Designing a minibinder for the SpoIIAA-like protein from Bacteroidia

Target, the SpoIIAA-like protein: MELYKDQNVVLRYDDERKELLQVWSGFVPAALFRVIIDISTEFIAKNNVDSLISDVTEQKVVSPDDAQYAASALPEMMQYGLKVMAFVIPKDVFTRLSLKKFSDFGRDKPIGYFNSLPEARQWIKVLLDTPVNKTSGEELP

Starting binder: SIKEKIERLEKILSVLQEIRVKLPKLAYKYGKEFPDEFDEIKDAFFEEYNKTREELEEAKEELEQ

Here is the predicted structure of the unmutated complex.
């Protein structure tokens, strides 16, 4: 179900997957970026949404202020019931992130980074289908 | 003058941008009730928005001559 579409953004909801999808492209005006974040938060608050995927592979620039705005919205989304978030990022950016170690996020707020939508969806499916009781201490990729 | 044309187009584009940022919330609120009408309005808006951007780019190129 398409919630909004224009030349810089597609916002879509898949009710079978309980998945909200944002696809960004080009130079996204700051006000548009923030309005889409606000609508996504409201949709998650009013619906049973399990996952959010943000595809930034074709997006050119995100300002530090816009990144901070998006980061401040994620805890609110989690409070409304969002269980997992994935970013789909350019392959060169993905390789750089894979070489860096990330500090752990809280165990209740998993975030993943991928270079394709199918990989993000597979990771989400495994995570949502797996009971939490994990024994291997530290393994996450 | 070409500079005056550029300033006018920049002002028009600024107004169009104010309208553009309202479209997502309106689509969220009313898009399911009026899907065809909203799509027609959005398409007409972006036709004008993109035309204004192209005119501005052409005017800026002309100034660089």
């Amino acid at each position: 179900m398409e919630l909004y579409k224009d030349q810089n953004v597609v916002l879509r909801y898949d009710d079978e997957r309980k998945e909200l999808l944002q696809v960004w492209s080009g130079f996204v005006p700051a006000a548009l970026f923030r309005v889409i974040i606000d609508i996504s938060t409201e949709f998650i608050a009013k619906n049973n949404v399990d996952s959010l995927i943000s595809d930034v592979t074709e997006q050119k620039v995100v300002s530090p202020d816009d990144a901070q705005y998006a980061a401040s919205a994620l805890p609110e989304m989690m409070q409304y019931g969002l269980k997992v978030m994935a970013f789909v990022i350019p392959k060169d950016v993905f390789t750089r992130l894979s070489l860096k170690k990330f500090s752990d996020f809280g165990r209740d707020k998993p975030i993943g980074y991928f270079n394709s939508l199918p990989e993000a969806r597979q990771w989400i499916k495994v995570l949502l289908d797996t009971p939490v009781n994990k024994t291997s201490g530290e393994e996450l990729p | 003058s070409i500079k005056e044309k550029i300033e006018r187009l920049e002002k028009i584009l600024s107004v169009l941008q104010e309208i553009r940022v309202k479209l997502p919330k309106l689509a969220y609120k009313y898009g399911k009730e009026f899907p065809d009408e909203f799509d027609e309005i959005k398409d007409a808006f972006f036709e004008e928005y993109n035309k204004t951007r192209e005119e501005l780019e052409e005017a800026k190129e002309e100034l660089e001559q």

The structures and binding effects described here, however plausible, are computed predictions rather than measurements.

Q: What does Val21→Ala + Ala27→Ser + Asp43→Ser do to the starting binder?

A: The modelled interaction gets weaker, so the starting design stays. On the binder's first helix, Val21 rests against target Ala31, whereas the shorter alanine only grazes target Ala31 and Val35. Ser27 still meets target Tyr4, and position 43, on the second helix, has no lasting contact either way. Lost nonpolar packing is a likely cause.

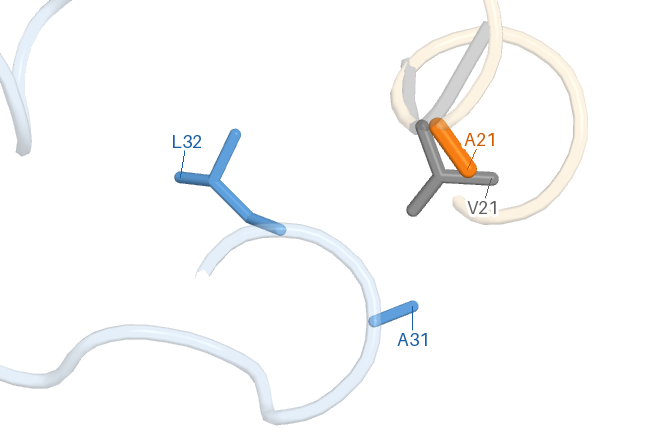
Val21→Ala beside target Ala31 and Leu32, with the old side chain gray, the new one orange and target residues blue. Only one of the repeated predictions is pictured each time, with dashes for its possible hydrogen bonds; the discussion ignores those that don't recur across predictions.

Q: How does Arg20→Lys + Tyr28→Leu fare?

A: It is expected to hurt badly and is dropped. Arg20 had formed a salt bridge with target Asp6 and a hydrogen bond to Asn8, while Tyr28 lay against the target's helical Ile39, Glu42 and Phe43. The variant cannot be placed reliably. Lysine keeps the charge but lacks arginine's forked hydrogen-bonding tip, and leucine lacks the broad ring; either loss could matter.

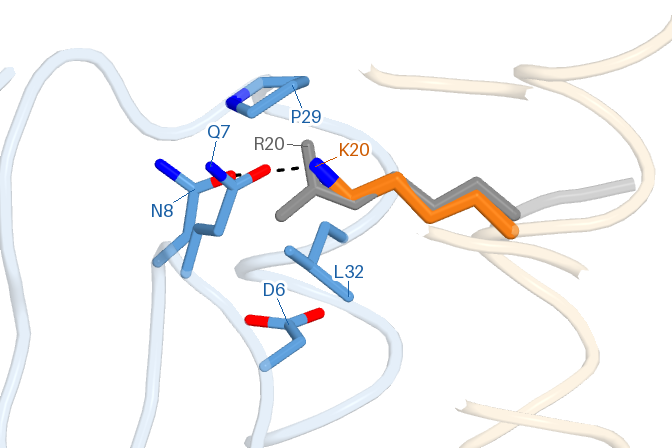
Arg20→Lys near target Asp6, Asn8 and Leu32.

Q: What about Val21→Tyr + Leu23→Asn?

A: The modelled interaction gets much weaker. The original residues touched target Ala31 and Tyr4 respectively, and no convincing complex emerges without them. A bulky ring may crowd the first site, or a polar amide may suit the second poorly.

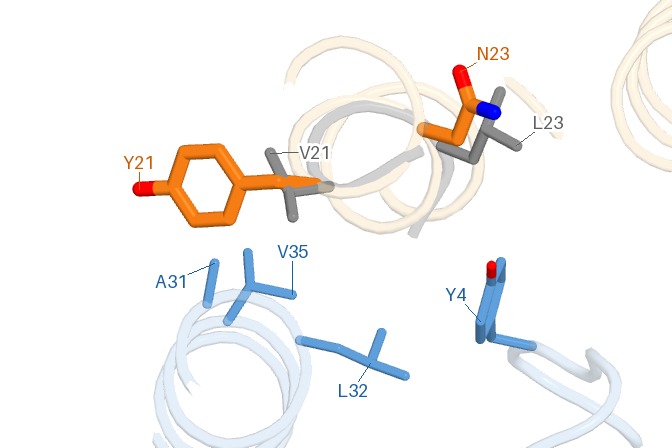
Val21→Tyr + Leu23→Asn near target Tyr4, Ala31 and Val35.

Q: What follows from Arg20→Ile + Leu63→Tyr?

A: This step is expected to hurt greatly, and it leaves the binder's position uncertain. Isoleucine cannot reproduce arginine's polar bonds to target Asp6 and Asn8. Binder Leu63 had no stable target contact, making position 20 the likelier cause.

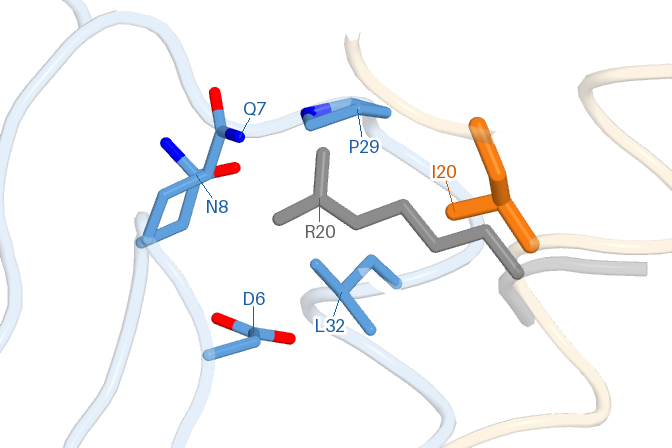
Arg20→Ile near target Asp6, Asn8 and Leu32.

Q: And Arg20→Asp + Tyr28→Glu?

A: The modelled interaction becomes far weaker, with no dependable bound arrangement. In the old arrangement, aspartate would face target Asp6, and glutamate would sit by the target's oily Ile39 and Phe43 and acidic Glu42. Charge repulsion and lost packing are both plausible.

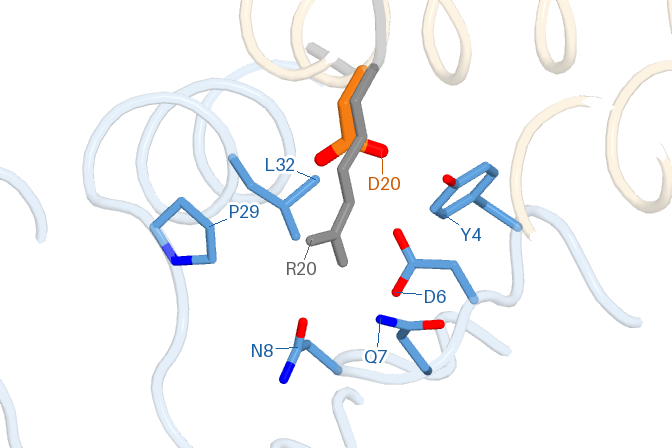
Arg20→Asp laid onto the earlier design's pose, near target Asp6 and Asn8.

Q: What happens with Arg20→Lys + Lys42→Tyr + Arg53→Gln?

A: Together they are expected to hurt severely, and the new contacts cannot be trusted. Besides altering Arg20, this step removes the lysine that hydrogen-bonds to the backbone of target Lys5 and an arginine that brushes target Gln7. Their effects cannot be separated.

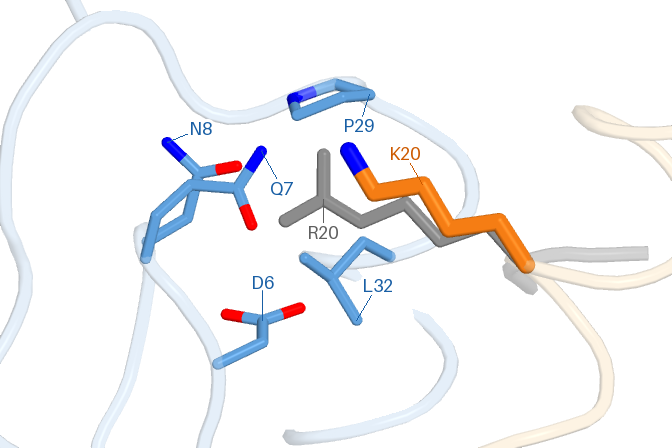
Arg20→Lys with target Asp6, Gln7 and Asn8.

Q: Does Leu23→Arg + Tyr28→Gln help or hurt?

A: It is expected to hurt a great deal. Side chains that leaned on target Tyr4 and on the target helix around Ile39 become charged or polar, and the binder finds no clear placement. These largely nonpolar surfaces probably prefer nonpolar partners.

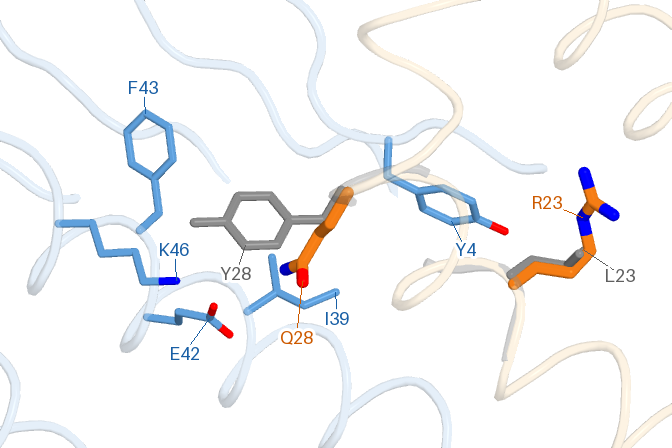
Leu23→Arg + Tyr28→Gln laid onto the earlier design's pose, near target Tyr4, Ile39 and Phe43.

Q: What comes of Arg20→Lys + Pro24→Asp?

A: A much weaker modelled interaction results, with uncertain geometry. Pro24 had nestled among target Tyr4, Val35 and Ile36. Burying a charge there would probably be costly, though the replacement of Arg20 may also contribute.

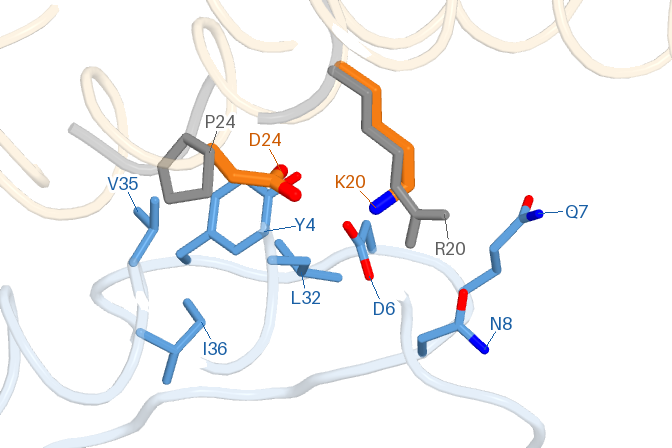
Arg20→Lys + Pro24→Asp laid onto the earlier design's pose, near target Tyr4, Asp6 and Val35.

Q: How about Pro24→Ile + Lys25→Val + Lys32→Leu?

A: The modelled interaction weakens sharply. Ile24 keeps target Tyr4 and Val35 but loses Ile36. Val25 only skims target Ile39, where lysine had packed, and Leu32 lets go of target Met1. Binder Leu23 also leaves target Tyr4. New packing of Arg20 on target Leu32 and of Val21 on target Val35 apparently cannot compensate.

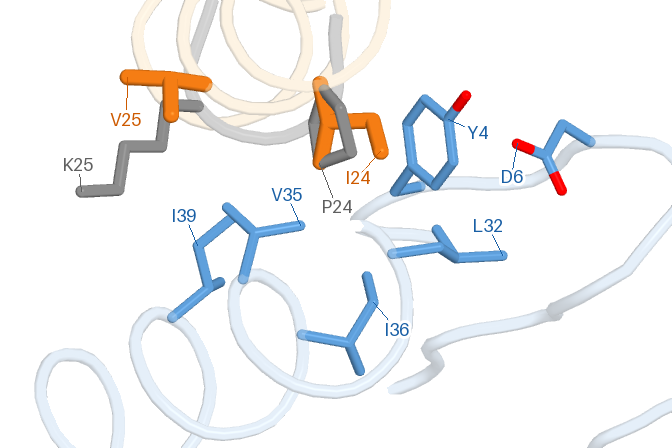
Pro24→Ile + Lys25→Val near target Tyr4, Val35 and Ile39.

Q: What does Arg20→Phe + Arg53→Lys do?

A: It is expected to hurt, so the starting binder remains the best design so far. Phe20 trades the bonds to target Asp6 and Asn8 for packing against target Pro29 and Leu32, and position 53 loses its faint touch on target Gln7. Elsewhere, the binder gains packing on target Leu3 but loses it on Ala31 and Ile36, among other shifts. Nonpolar contact seems an incomplete substitute for arginine's bonds.

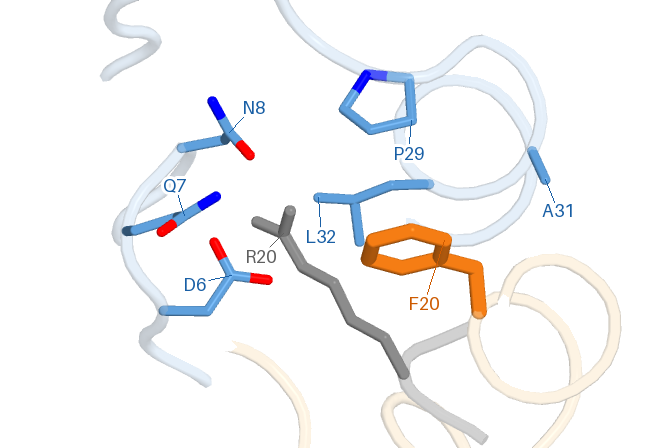
Arg20→Phe near target Asp6, Asn8, Pro29 and Leu32.

Q: What is the effect of Gln17→Asn + Pro24→Ala + Glu48→Val?

A: The modelled interaction gets stronger, and all three replacements are carried forward. Position 17 still grazes target Pro29, and position 48 still lacks a steady partner. Ala24 retains only target Tyr4. Binder Val21 gains target Val35, Tyr28 exchanges target Glu42 for Leu3, and Leu23 and Lys25 lose target Tyr4 and Ile39 respectively.

These contacts alone do not explain the gain. Proline disrupts a helix's backbone hydrogen bonds, so alanine may steady the first helix while staying small, but this step does not isolate it.

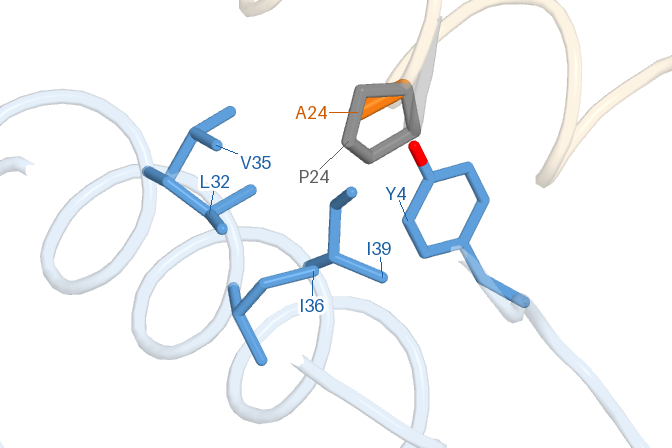
Pro24→Ala near target Tyr4, Val35 and Ile36.

Q: On this new background, how does Arg20→Gln + Lys42→Leu + Phe46→Trp fare?

A: It is expected to hurt heavily, and no reliable complex appears. Glutamine cannot form the salt bridge to target Asp6, and leucine's side chain cannot hydrogen-bond to the backbone of target Lys5. Tryptophan may also be too large where Phe46 lay against the target's loop residues Asp6 and Gln7.

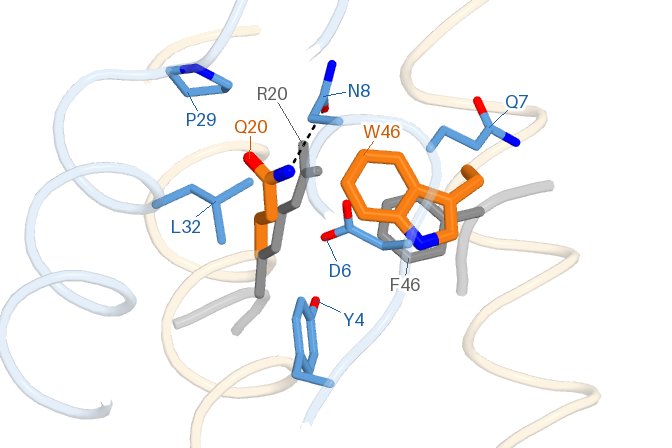
Arg20→Gln + Phe46→Trp near target Asp6, Gln7 and Asn8.

Q: What about Phe46→Arg + Arg53→Trp?

A: The modelled interaction gets far weaker, leaving the binder's placement unresolved. A flexible, charged chain replaces the ring against target Asp6 and Gln7, and a large ring arrives where Arg53 lightly brushed target Phe27. Either could disturb the fit.

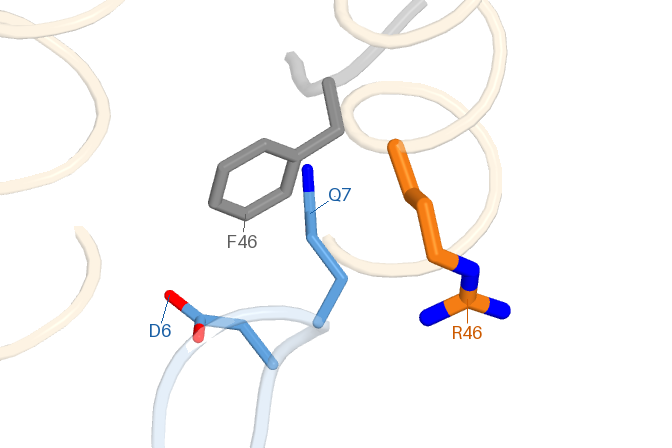
Phe46→Arg beside target Asp6 and Gln7.

Q: What happens with Lys32→Arg + Phe46→Leu?

A: This pair is expected to help, and both replacements join the best design so far. Arg32 lies against target Met1, as lysine did. Leu46 keeps target Gln7 but gives up Asp6, against which binder Lys42 now settles. The smaller leucine may let this loop fit more closely, although arginine could equally account for the gain.

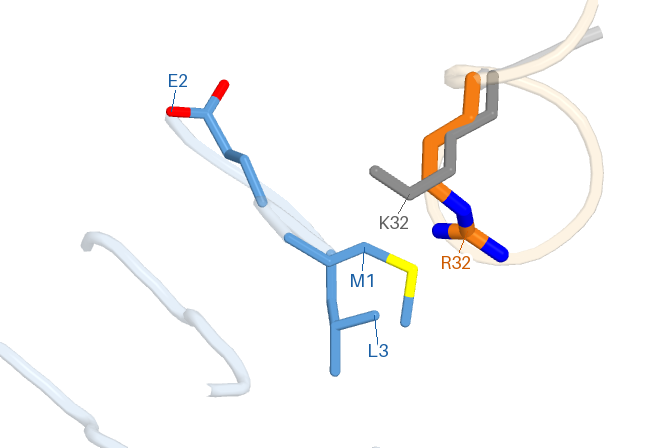
Lys32→Arg near target Met1, Glu2 and Leu3.

Q: From there, what does Arg32→Met + Leu46→Lys do?

A: It makes the modelled interaction much weaker. Met32 has no lasting hold on target Met1, and although Lys46 still meets target Gln7, binder Lys42 loses its packing on target Asp6. Position 32 may need a positive charge, while one at position 46 may repel Lys42.

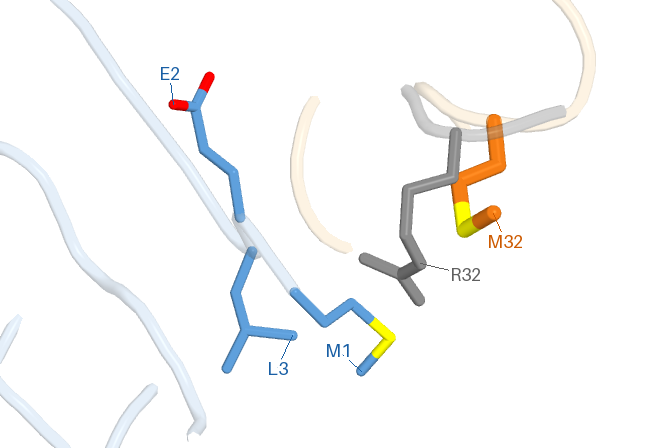
Arg32→Met near target Met1, Glu2 and Leu3.

Q: How does Lys25→Arg + Asp36→Glu + Lys60→Arg turn out?

A: The modelled interaction is essentially unchanged, and the step is not kept. Arg25 retains target Val35 and adds salt bridges to target Asp38 and Glu42, while binder Tyr49 picks up target Pro29. Positions 36 and 60 remain without steady contacts. Exposed salt bridges compete with water, which may explain the lack of benefit.

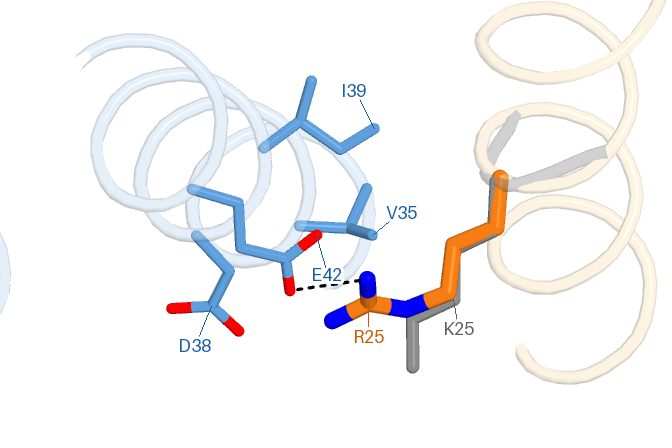
Lys25→Arg near target Val35, Asp38 and Glu42.

Q: What comes of Tyr28→Phe + Arg32→Gln + Asn50→Lys?

A: It is expected to hurt markedly, and no trustworthy placement remains. The ring against target Leu3, Ile39 and Phe43 loses its hydroxyl, the residue beside target Met1 loses its charge, and the amide hydrogen-bonded to target Gln7 disappears. Any of these could be responsible.

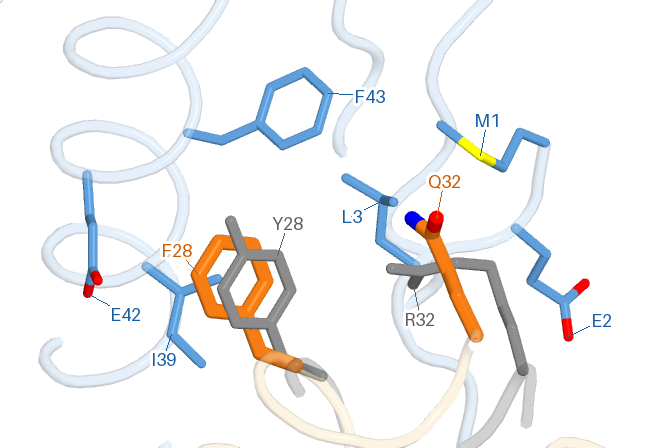
Tyr28→Phe + Arg32→Gln near target Met1, Leu3, Ile39 and Phe43.

The best design overall carries Gln17→Asn + Pro24→Ala + Lys32→Arg + Phe46→Leu + Glu48→Val, and its modelled interaction is much stronger than the starting binder's, with a confidently predicted interface.

Final binder: SIKEKIERLEKILSVLNEIRVKLAKLAYKYGREFPDEFDEIKDAFLEVYNKTREELEEAKEELEQ

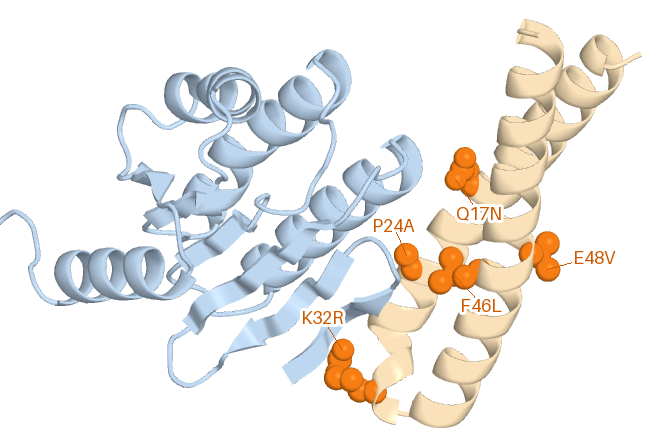
The final complex, with the target pale blue, the binder pale orange and side chains that differ from the start as orange spheres.

Against this target, the predictions favor polar bonds to the stretch from Lys5 to Asn8. Binder Arg20 engages target Asp6 and Asn8, Lys42 reaches the backbone of target Lys5, and Asn50 bonds to target Gln7, beside a moderately sized nonpolar residue, leucine, at binder position 46. They also favor close packing along the binder's first helix: Val21 against target Ala31 and Val35, small alanines at 24 and 27 against target Tyr4, Tyr28 across target Leu3, Ile39 and Phe43, and a long, positive side chain at 32 beside target Met1.

They argue against replacing binder Arg20 or Tyr28, even conservatively, and against charge or bulk at 24, neutral residues at 32 and positive charge at 46. Extra salt bridges from position 25 bring no evident predicted gain. Because every step combines replacements, each of these preferences remains an inference.